# Tuning a nanobody against a polyhydroxyalkanoic acid system protein

Target, a polyhydroxyalkanoic acid system protein from Novosphingobium: MDIAIPHSLGRVEAKRRIEVGLPKLAAHIPGGGSLASEWAGDYVLNMTITALGSRIPVSLTIEEDRLSGSLEVPALMRMMQGQVAEFVKLSAGKMLDKP

Starting nanobody binder, numbered sequentially along its chain: EVQLVESGGGLVQPGGSLTLSCAASGFIFSIRTMAWYRQAPGKKRELVAGINSRGVTSYMDSVKGRFTISRDNAKNSVYLQMNSLRAEDTAVYYCATPQVPITDDGWPVLIFLWGQGTLVTVSS

Predicted structure:
């Protein structure tokens, strides 16, 4: 599943805000869930969200005018991908709004 | 006030059938994804079946062909028809719905709302 969030920050500033915001994203995963993340290049962030009894891989690419991403929601959880995508979109928007 | 109330559990012989029901209140049911989870003693809670607002369903492999999830939006209810029950299906079954509320600091959180559970025992 693909997502896109526009921004006007440029990729350097967007990356800075995302790095600052990752601990907040992790704190908002409920019920003993977790976030693992690693940079797969200067502007590609690979994450694994463990929540709702499942592991959900998320890949985010930081571009000059948008944040684009993909979620690999397991087939068993496909009916929930709307909620997972909404959580990721809202979280990313919150990260990018921080000065 | 949001509530999910499960019913229909009980003792059944292997090969038997049960229908579980979940009555929902306190939210707009017709737009929500609903799911059944189960938890056997000493095991982690696992997703059994789910149904979204458009009626798209998904099942764990071990129950495909035996279990059917359905919903009735007029009754704010979701159901799990369980056929060909096996001893391995013994568990507490929970109705659940995911949601993404906004916290006081403006951040979203990804949570489930759970019912109290209904016990299904499959025993010869």
């Amino acid at each position: 599943m693909d997502i896109a969030i526009p921004h006007s920050l440029g990729r350097v500033e967007a990356k800075r805000r995302i790095e600052v915001g990752l601990p907040k994203l992790a704190a908002h995963i409920p019920g003993g869930g977790s976030l693992a993340s690693e940079w797969a290049g200067d502007y590609v962030l690979n994450m694994t969200i463990t929540a709702l009894g499942s592991r959900i891989p998320v890949s985010l690419t930081i571009e000059e005018d948008r944040l684009s991403g993909s979620l690999e929601v397991p087939a068993l959880m496909r009916m929930m991908q709307g909620q997972v995508a909404e959580f990721v979109k809202l979280s990313a928007g919150k990260m990018l709004d921080k000065p | 006030e949001v509530q999910l109330v499960e019913s229909g559990g009980g003792l059944v012989q292997p090969g038997g059938s049960l229908t579980l029901s979940c009555a929902a209140s306190g939210f707009i049911f017709s737009i929500r994804t609903m799911a059944w989870y189960r938890q056997a003693p000493g095991k982690k809670r696992e997703l059994v079946a789910g149904i979204n607002s458009r009626g798209v369903t998904s099942y764990m492999d071990s129950v495909k062909g035996r279990f059917t999830i359905s919903r009735d939006n007029a009754k704010n209810s979701v159901y799990l028809q369980m056929n060909s029950l096996r001893a391995e299906d013994t568990a507490v079954y929970y109705c659940a719905t995911p949601q993404v509320p906004i916290t006081d600091d403006g951040w979203p959180v990804l949570i489930f709302l759970w019912g109290q559970g209904t016990l299904v025992t499959v025993s010869s």

Every structure and binding effect described here is a computational prediction, not a measurement.

## Trial 1: S58K + L110G

Which binds the target more tightly, the S58K + L110G variant or the starting design?

Result: The starting design, by a wide predicted margin. There, binder S58 hydrogen-bonds to the backbone of target L76, and binder L110 rests against target L52 and F87. The variant cannot be placed reliably on the target. Removing the leucine side chain plausibly costs hydrophobic contact, but either substitution could be responsible.

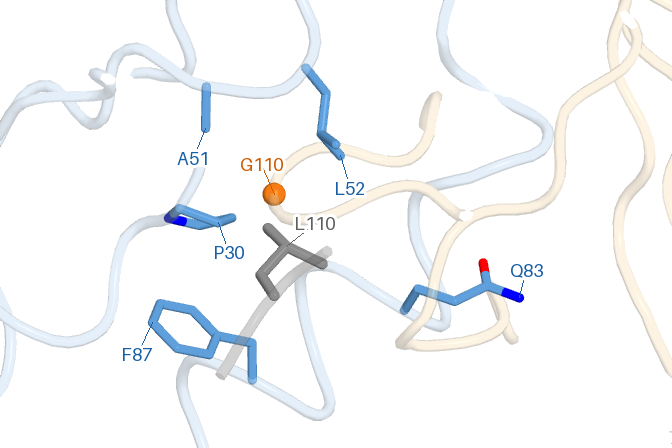
L110G, overlaid on the earlier design's pose, with the old side chain gray, the new residue orange and target residues including L52 and F87 blue. These views use one predicted model apiece and draw its polar contacts as dashes; the text counts only contacts that most of the models share.

## Trial 2: T33Y + F112Q

Would you expect T33Y + F112Q to loosen the binder's hold?

Result: No, the predicted hold is about the same, and the starting design stays. Tyrosine loses the threonine's hydrogen bond to the backbone of target M79 but touches both M79 and M80. Glutamine keeps the phenylalanine's contact with target L52 and gives up M80. The two effects may offset each other.

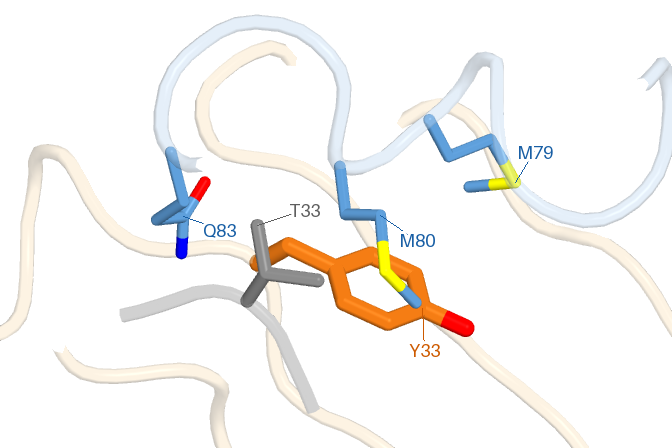
T33Y beside target M79, M80 and Q83.

## Trial 3: W107Y

Does the W107Y variant gain or lose affinity?

Result: Neither; computed affinity is about level, so W107 stays. The smaller ring lets go of target L25 and S91 but still meets K24, H28, K94 and M95, which may be enough to do the same job.

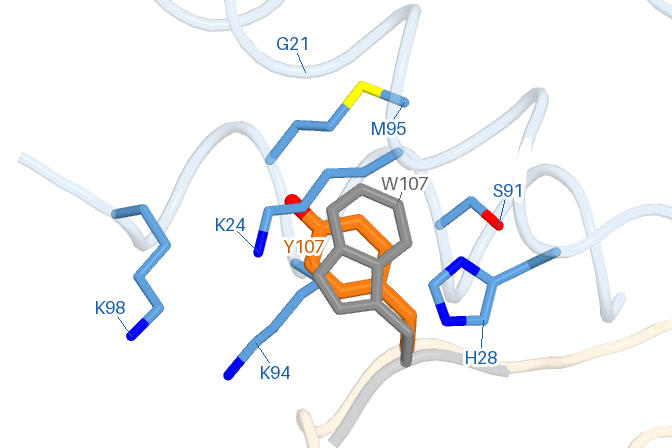
W107Y among target K24, H28, K94 and M95.

## Trial 4: P98V

In which direction does P98V shift affinity?

Result: Neither; predicted affinity barely moves, and P98 stays. Valine, also small and nonpolar, covers the same target residues, M80 and Q83. Elsewhere, new hydrogen bonds to target H28 and K94 may balance losses that include binder S58's bond to target L76.

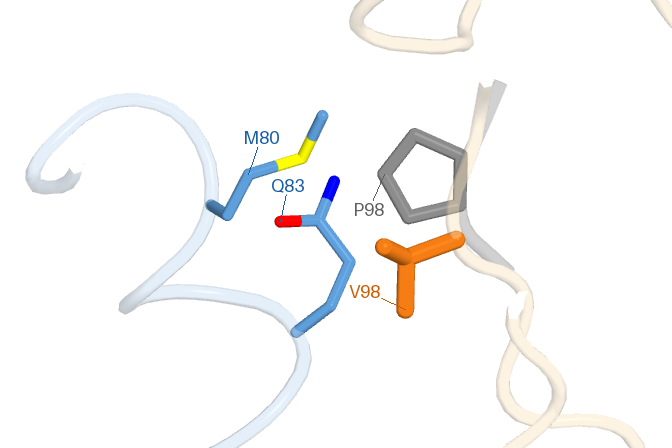
P98V next to target M80 and Q83.

## Trial 5: S58F

Does S58F tend to improve or spoil binding?

Result: It tends to spoil predicted binding and is dropped. Phenylalanine has no hydroxyl to bond with the backbone of target L76, and it only grazes A75 and M79. Binder L47, N52 and M60 also lose contacts, suggesting that the ring disturbs the surrounding fit.

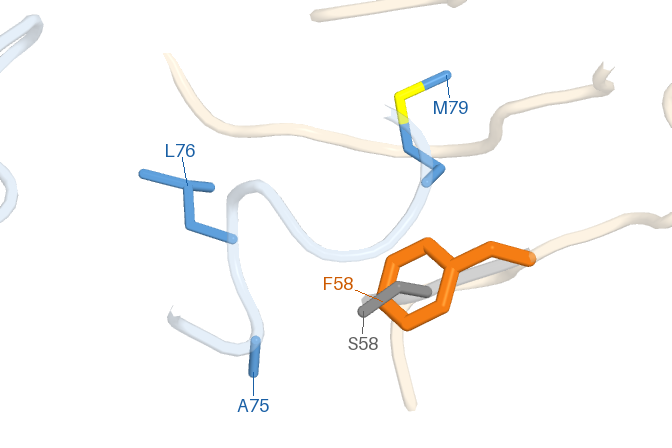
S58F near target A75, L76 and M79.

## Trial 6: I51L

What is the net effect of I51L on binding?

Result: A predicted gain, making this the best design so far. Both side chains only brush target M79, so the benefit is probably indirect. Binder V56 and the backbone of binder T57 now engage target R78, although some contacts vanish, including the salt bridge from binder D105 to target K24.

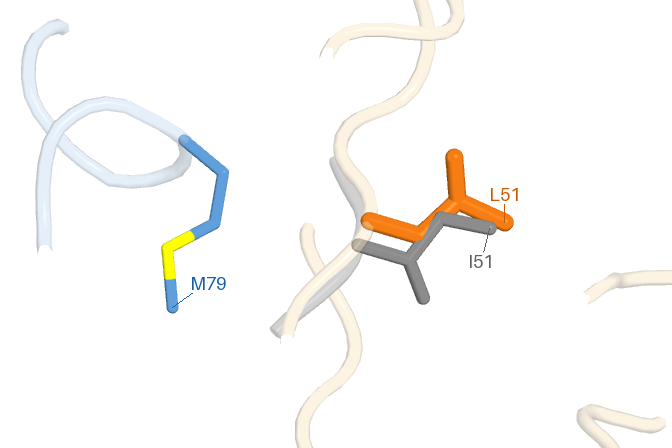
I51L with target M79.

## Trial 7: P108Y + I111Q

Which binds more tightly, the P108Y + I111Q variant or the best design so far?

Result: The variant is predicted to, and both substitutions carry forward. Tyrosine keeps the proline's contacts with target F87 and L90 but not S91, while glutamine largely gives up the isoleucine's contact with target P30. Binder W107 and L110 newly reach target G21 and V84, respectively. A ring may suit the hydrophobic helix face around F87, but this trial cannot divide the credit.

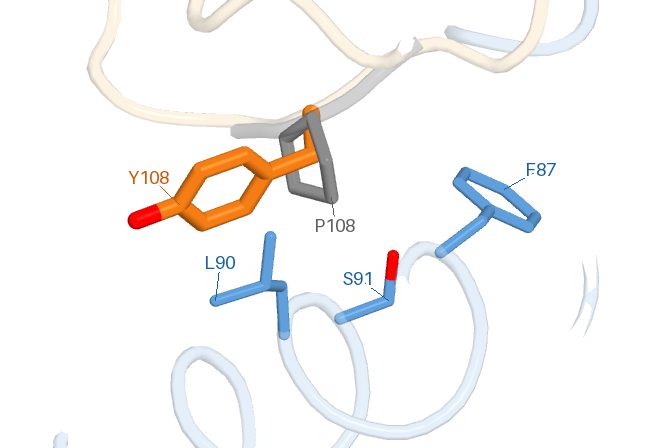
P108Y alongside target F87, L90 and S91.

## Trial 8: W107Q + L110Y

Would you expect W107Q + L110Y to loosen the hold?

Result: Yes, the modelled hold loosens greatly, and neither is kept. Beforehand, binder W107 spans target residues from G21 to H28 as well as K94 and M95, and binder L110 nestles among target L52, Q83, V84 and F87. No dependable bound structure emerges for the variant. Losing a broad ring, crowding the leucine's site, or both could explain this.

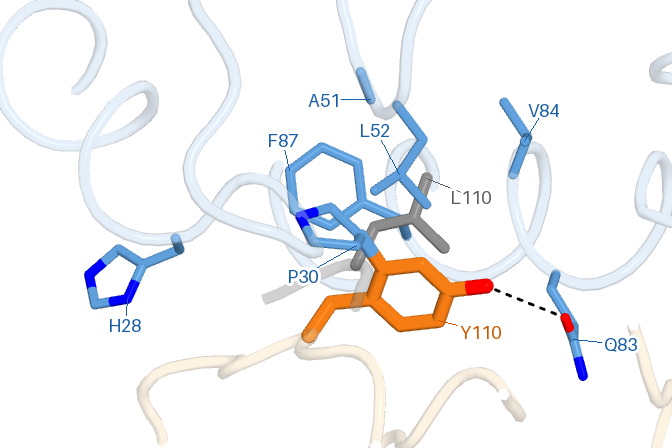
L110Y amid target L52, Q83, V84 and F87.

## Trial 9: N52V

Does the N52V variant gain or lose affinity?

Result: It loses predicted affinity, so binder N52 stays. Valine still touches target M79, but the binder's V56, W107 and Y108 lose the target's R78, L25 and F87, respectively. The cost seems to come from a shift across the interface.

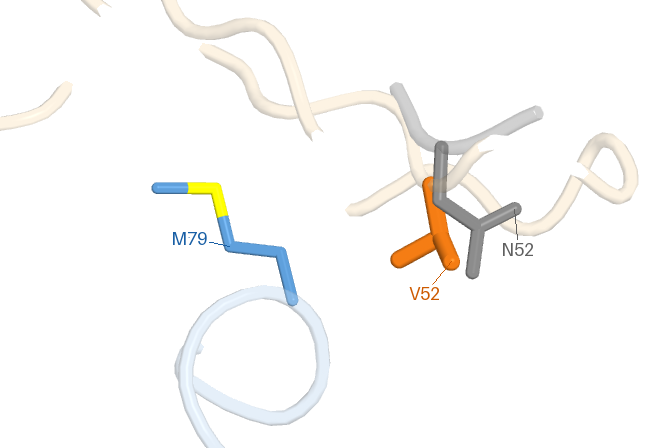
N52V beside target M79.

## Trial 10: T33M

In which direction does T33M shift affinity?

Result: Sharply downward in the prediction, so T33 stays. Methionine lies against target M79 without the threonine's hydrogen bond to its backbone, and binder L47 and V56 lose contacts along target M77 to M79. The missing bond may contribute, but T33Y + F112Q loses it with no net penalty, so the disturbed packing may matter too.

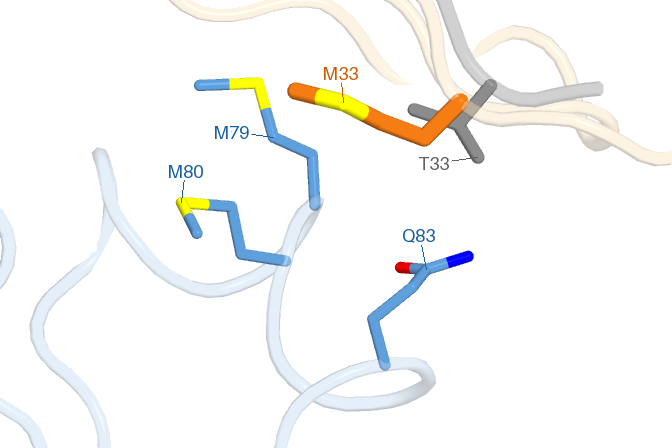
T33M near target M79, M80 and Q83.

## Trial 11: V56Y

Does V56Y tend to improve or spoil binding?

Result: It is predicted to do neither, and V56 stays. Valine contacts target R78 and M79, whereas tyrosine merely skims M79. That packing therefore appears dispensable.

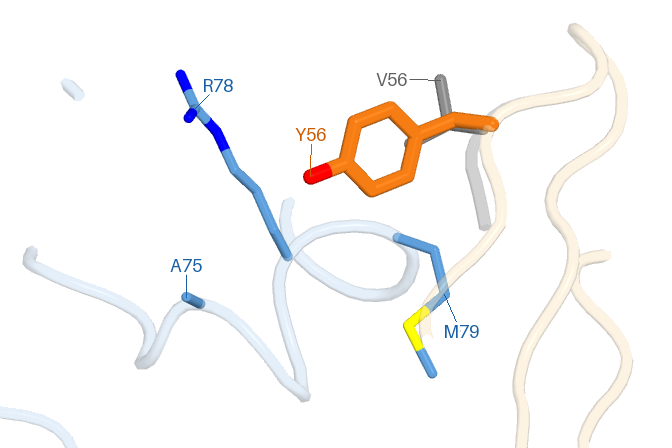
V56Y with target A75, R78 and M79.

## Trial 12: V100W + V109I

What is the net effect of V100W + V109I?

Result: A large loss in computed binding, so both are dropped. Tryptophan keeps the valine's contacts with target Q83 and E86 but loses F87, and binder L110 parts from target Q83 and V84. Isoleucine preserves the contacts with target H28 and P30. The bulky tryptophan is the likelier cause, though it is not tested alone.

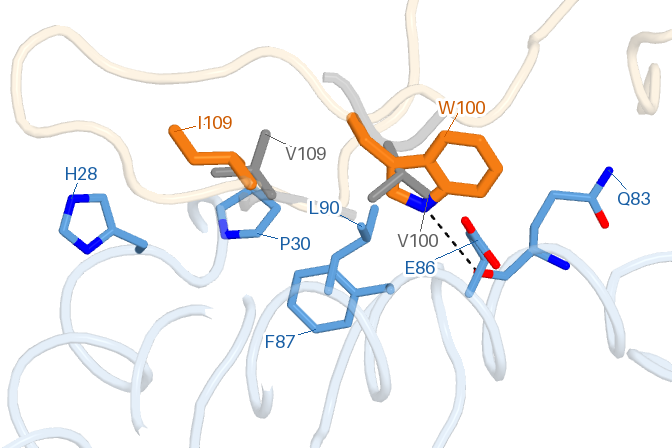
V100W + V109I with target H28, P30, Q83, E86 and F87.

## Trial 13: L51V

Which binds more tightly, the L51V variant or the best design so far?

Result: Neither; the predictions look equivalent, and L51 stays. Each residue barely reaches target M79. The contacts do not explain why valine matches leucine here when leucine outdoes isoleucine in trial 6.

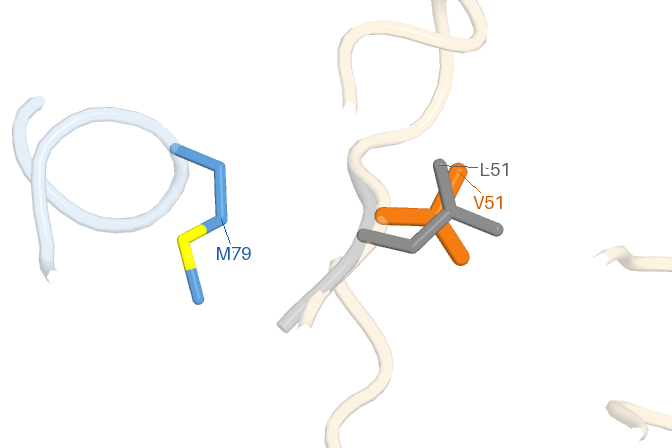
L51V near target M79.

## Trial 14: Y108V

Would you expect Y108V to loosen the hold?

Result: Yes, it is predicted to loosen, so Y108 stays. Valine meets the same target residues, F87 and L90, but probably covers less of their hydrophobic surface than a ring does. This supports a role for the tyrosine in trial 7.

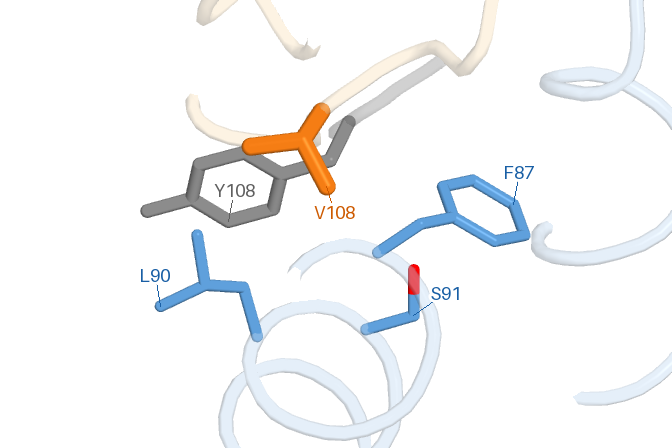
Y108V next to target F87, L90 and S91.

## Trial 15: Y59V

Does the Y59V variant gain or lose affinity?

Result: Neither; expected affinity is much the same, and Y59 stays. Both side chains make only glancing contact with target L76, so this position probably contributes little.

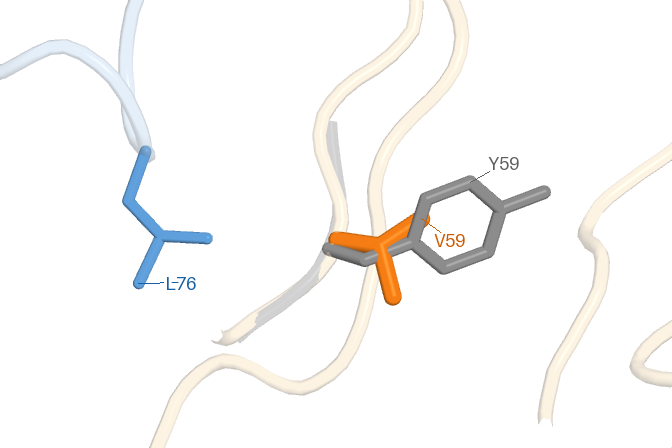
Y59V with target L76.

## Trial 16: Y108N + V109L

In which direction does Y108N + V109L shift affinity?

Result: Downward; predicted affinity drops, and neither is kept. Asparagine retains target L90 but loses F87, while leucine meets target H28 and P30 as valine does. Binder V56, W107 and L110 also shed contacts. A small polar residue plausibly suits this helix face poorly, though the leucine may share the blame.

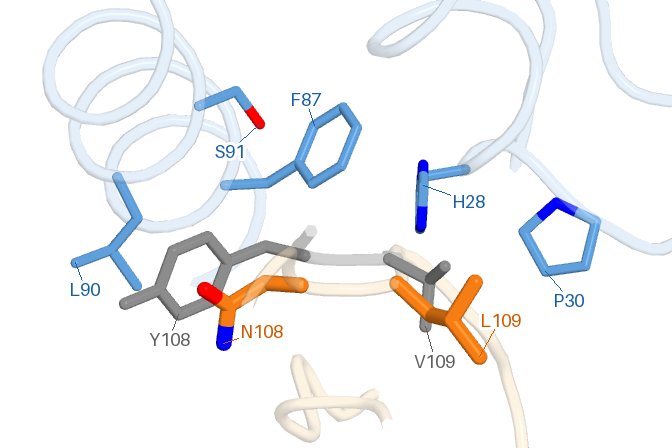
Y108N + V109L among target H28, P30, F87 and L90.

## Trial 17: V100I

Does V100I tend to improve or spoil binding?

Result: It tends to improve predicted binding and joins the best design so far. Isoleucine keeps target E86 and F87 and trades Q83 for L90, while binder P98 trades target M80 for L52. One extra carbon seems to extend the hydrophobic contact without the disruption suspected of tryptophan.

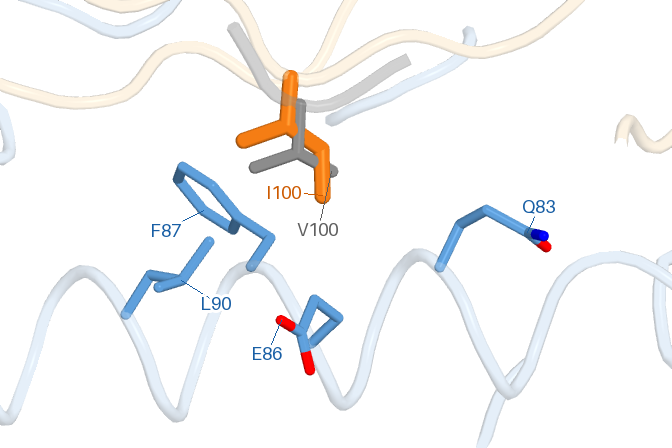
V100I alongside target Q83, E86, F87 and L90.

## Trial 18: F112N

What is the net effect of F112N on binding?

Result: A net predicted gain, and the substitution is kept. Asparagine stays against target L52 but gives up M80, which binder P98 now regains. Binder Y37 settles against target L52 and recovers the hydrogen bond to its backbone seen in the starting design. Removing the ring may give these neighbours room to approach.

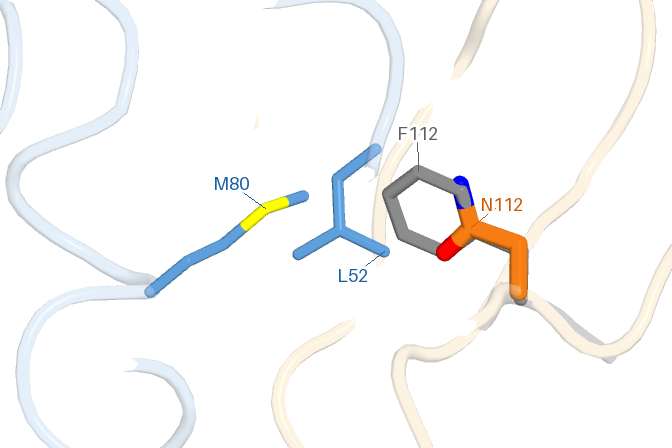
F112N beside target L52 and M80.

## The final design

The best design overall carries I51L + V100I + P108Y + I111Q + F112N. It is predicted to bind far better than the starting design, and its interface is modelled with confidence.

Final sequence: EVQLVESGGGLVQPGGSLTLSCAASGFIFSIRTMAWYRQAPGKKRELVAGLNSRGVTSYMDSVKGRFTISRDNAKNSVYLQMNSLRAEDTAVYYCATPQIPITDDGWYVLQNLWGQGTLVTVSS

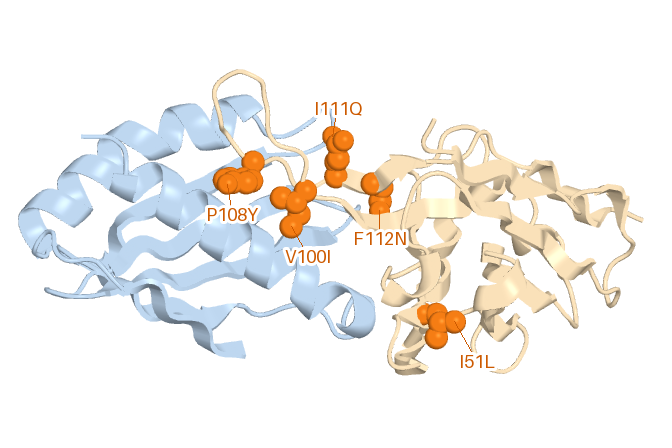
The whole final complex, with the target pale blue, the binder pale orange and the side chains that differ from the start as orange spheres.

## What this target wants from a binder

The predictions favor well-sized hydrophobic side chains in the binder's CDR3 loop. Against target F87 and L90, they prefer isoleucine at 100 and tyrosine at 108. They support keeping leucine at 110, between target L52 and F87, and an aromatic residue at 107, either tryptophan or tyrosine, against target K24, H28, K94 and M95.

Near the target's exposed backbone, they favor keeping hydrogen-bond donors: binder T33 for target M79, binder S58 for target L76 and binder Y37 for target L52. Asparagine is preferred to valine at binder position 52 and to phenylalanine at 112. Leucine or valine serves at binder position 51, while 56 and 59 tolerate the substitutions tried.

The predictions argue against methionine at 33, phenylalanine at 58 and smaller residues at 108. Glycine or tyrosine at 110, glutamine at 107, lysine at 58 and tryptophan at 100 also warrant caution, though each appears only in a pair, so its own share of the large predicted loss is unknown.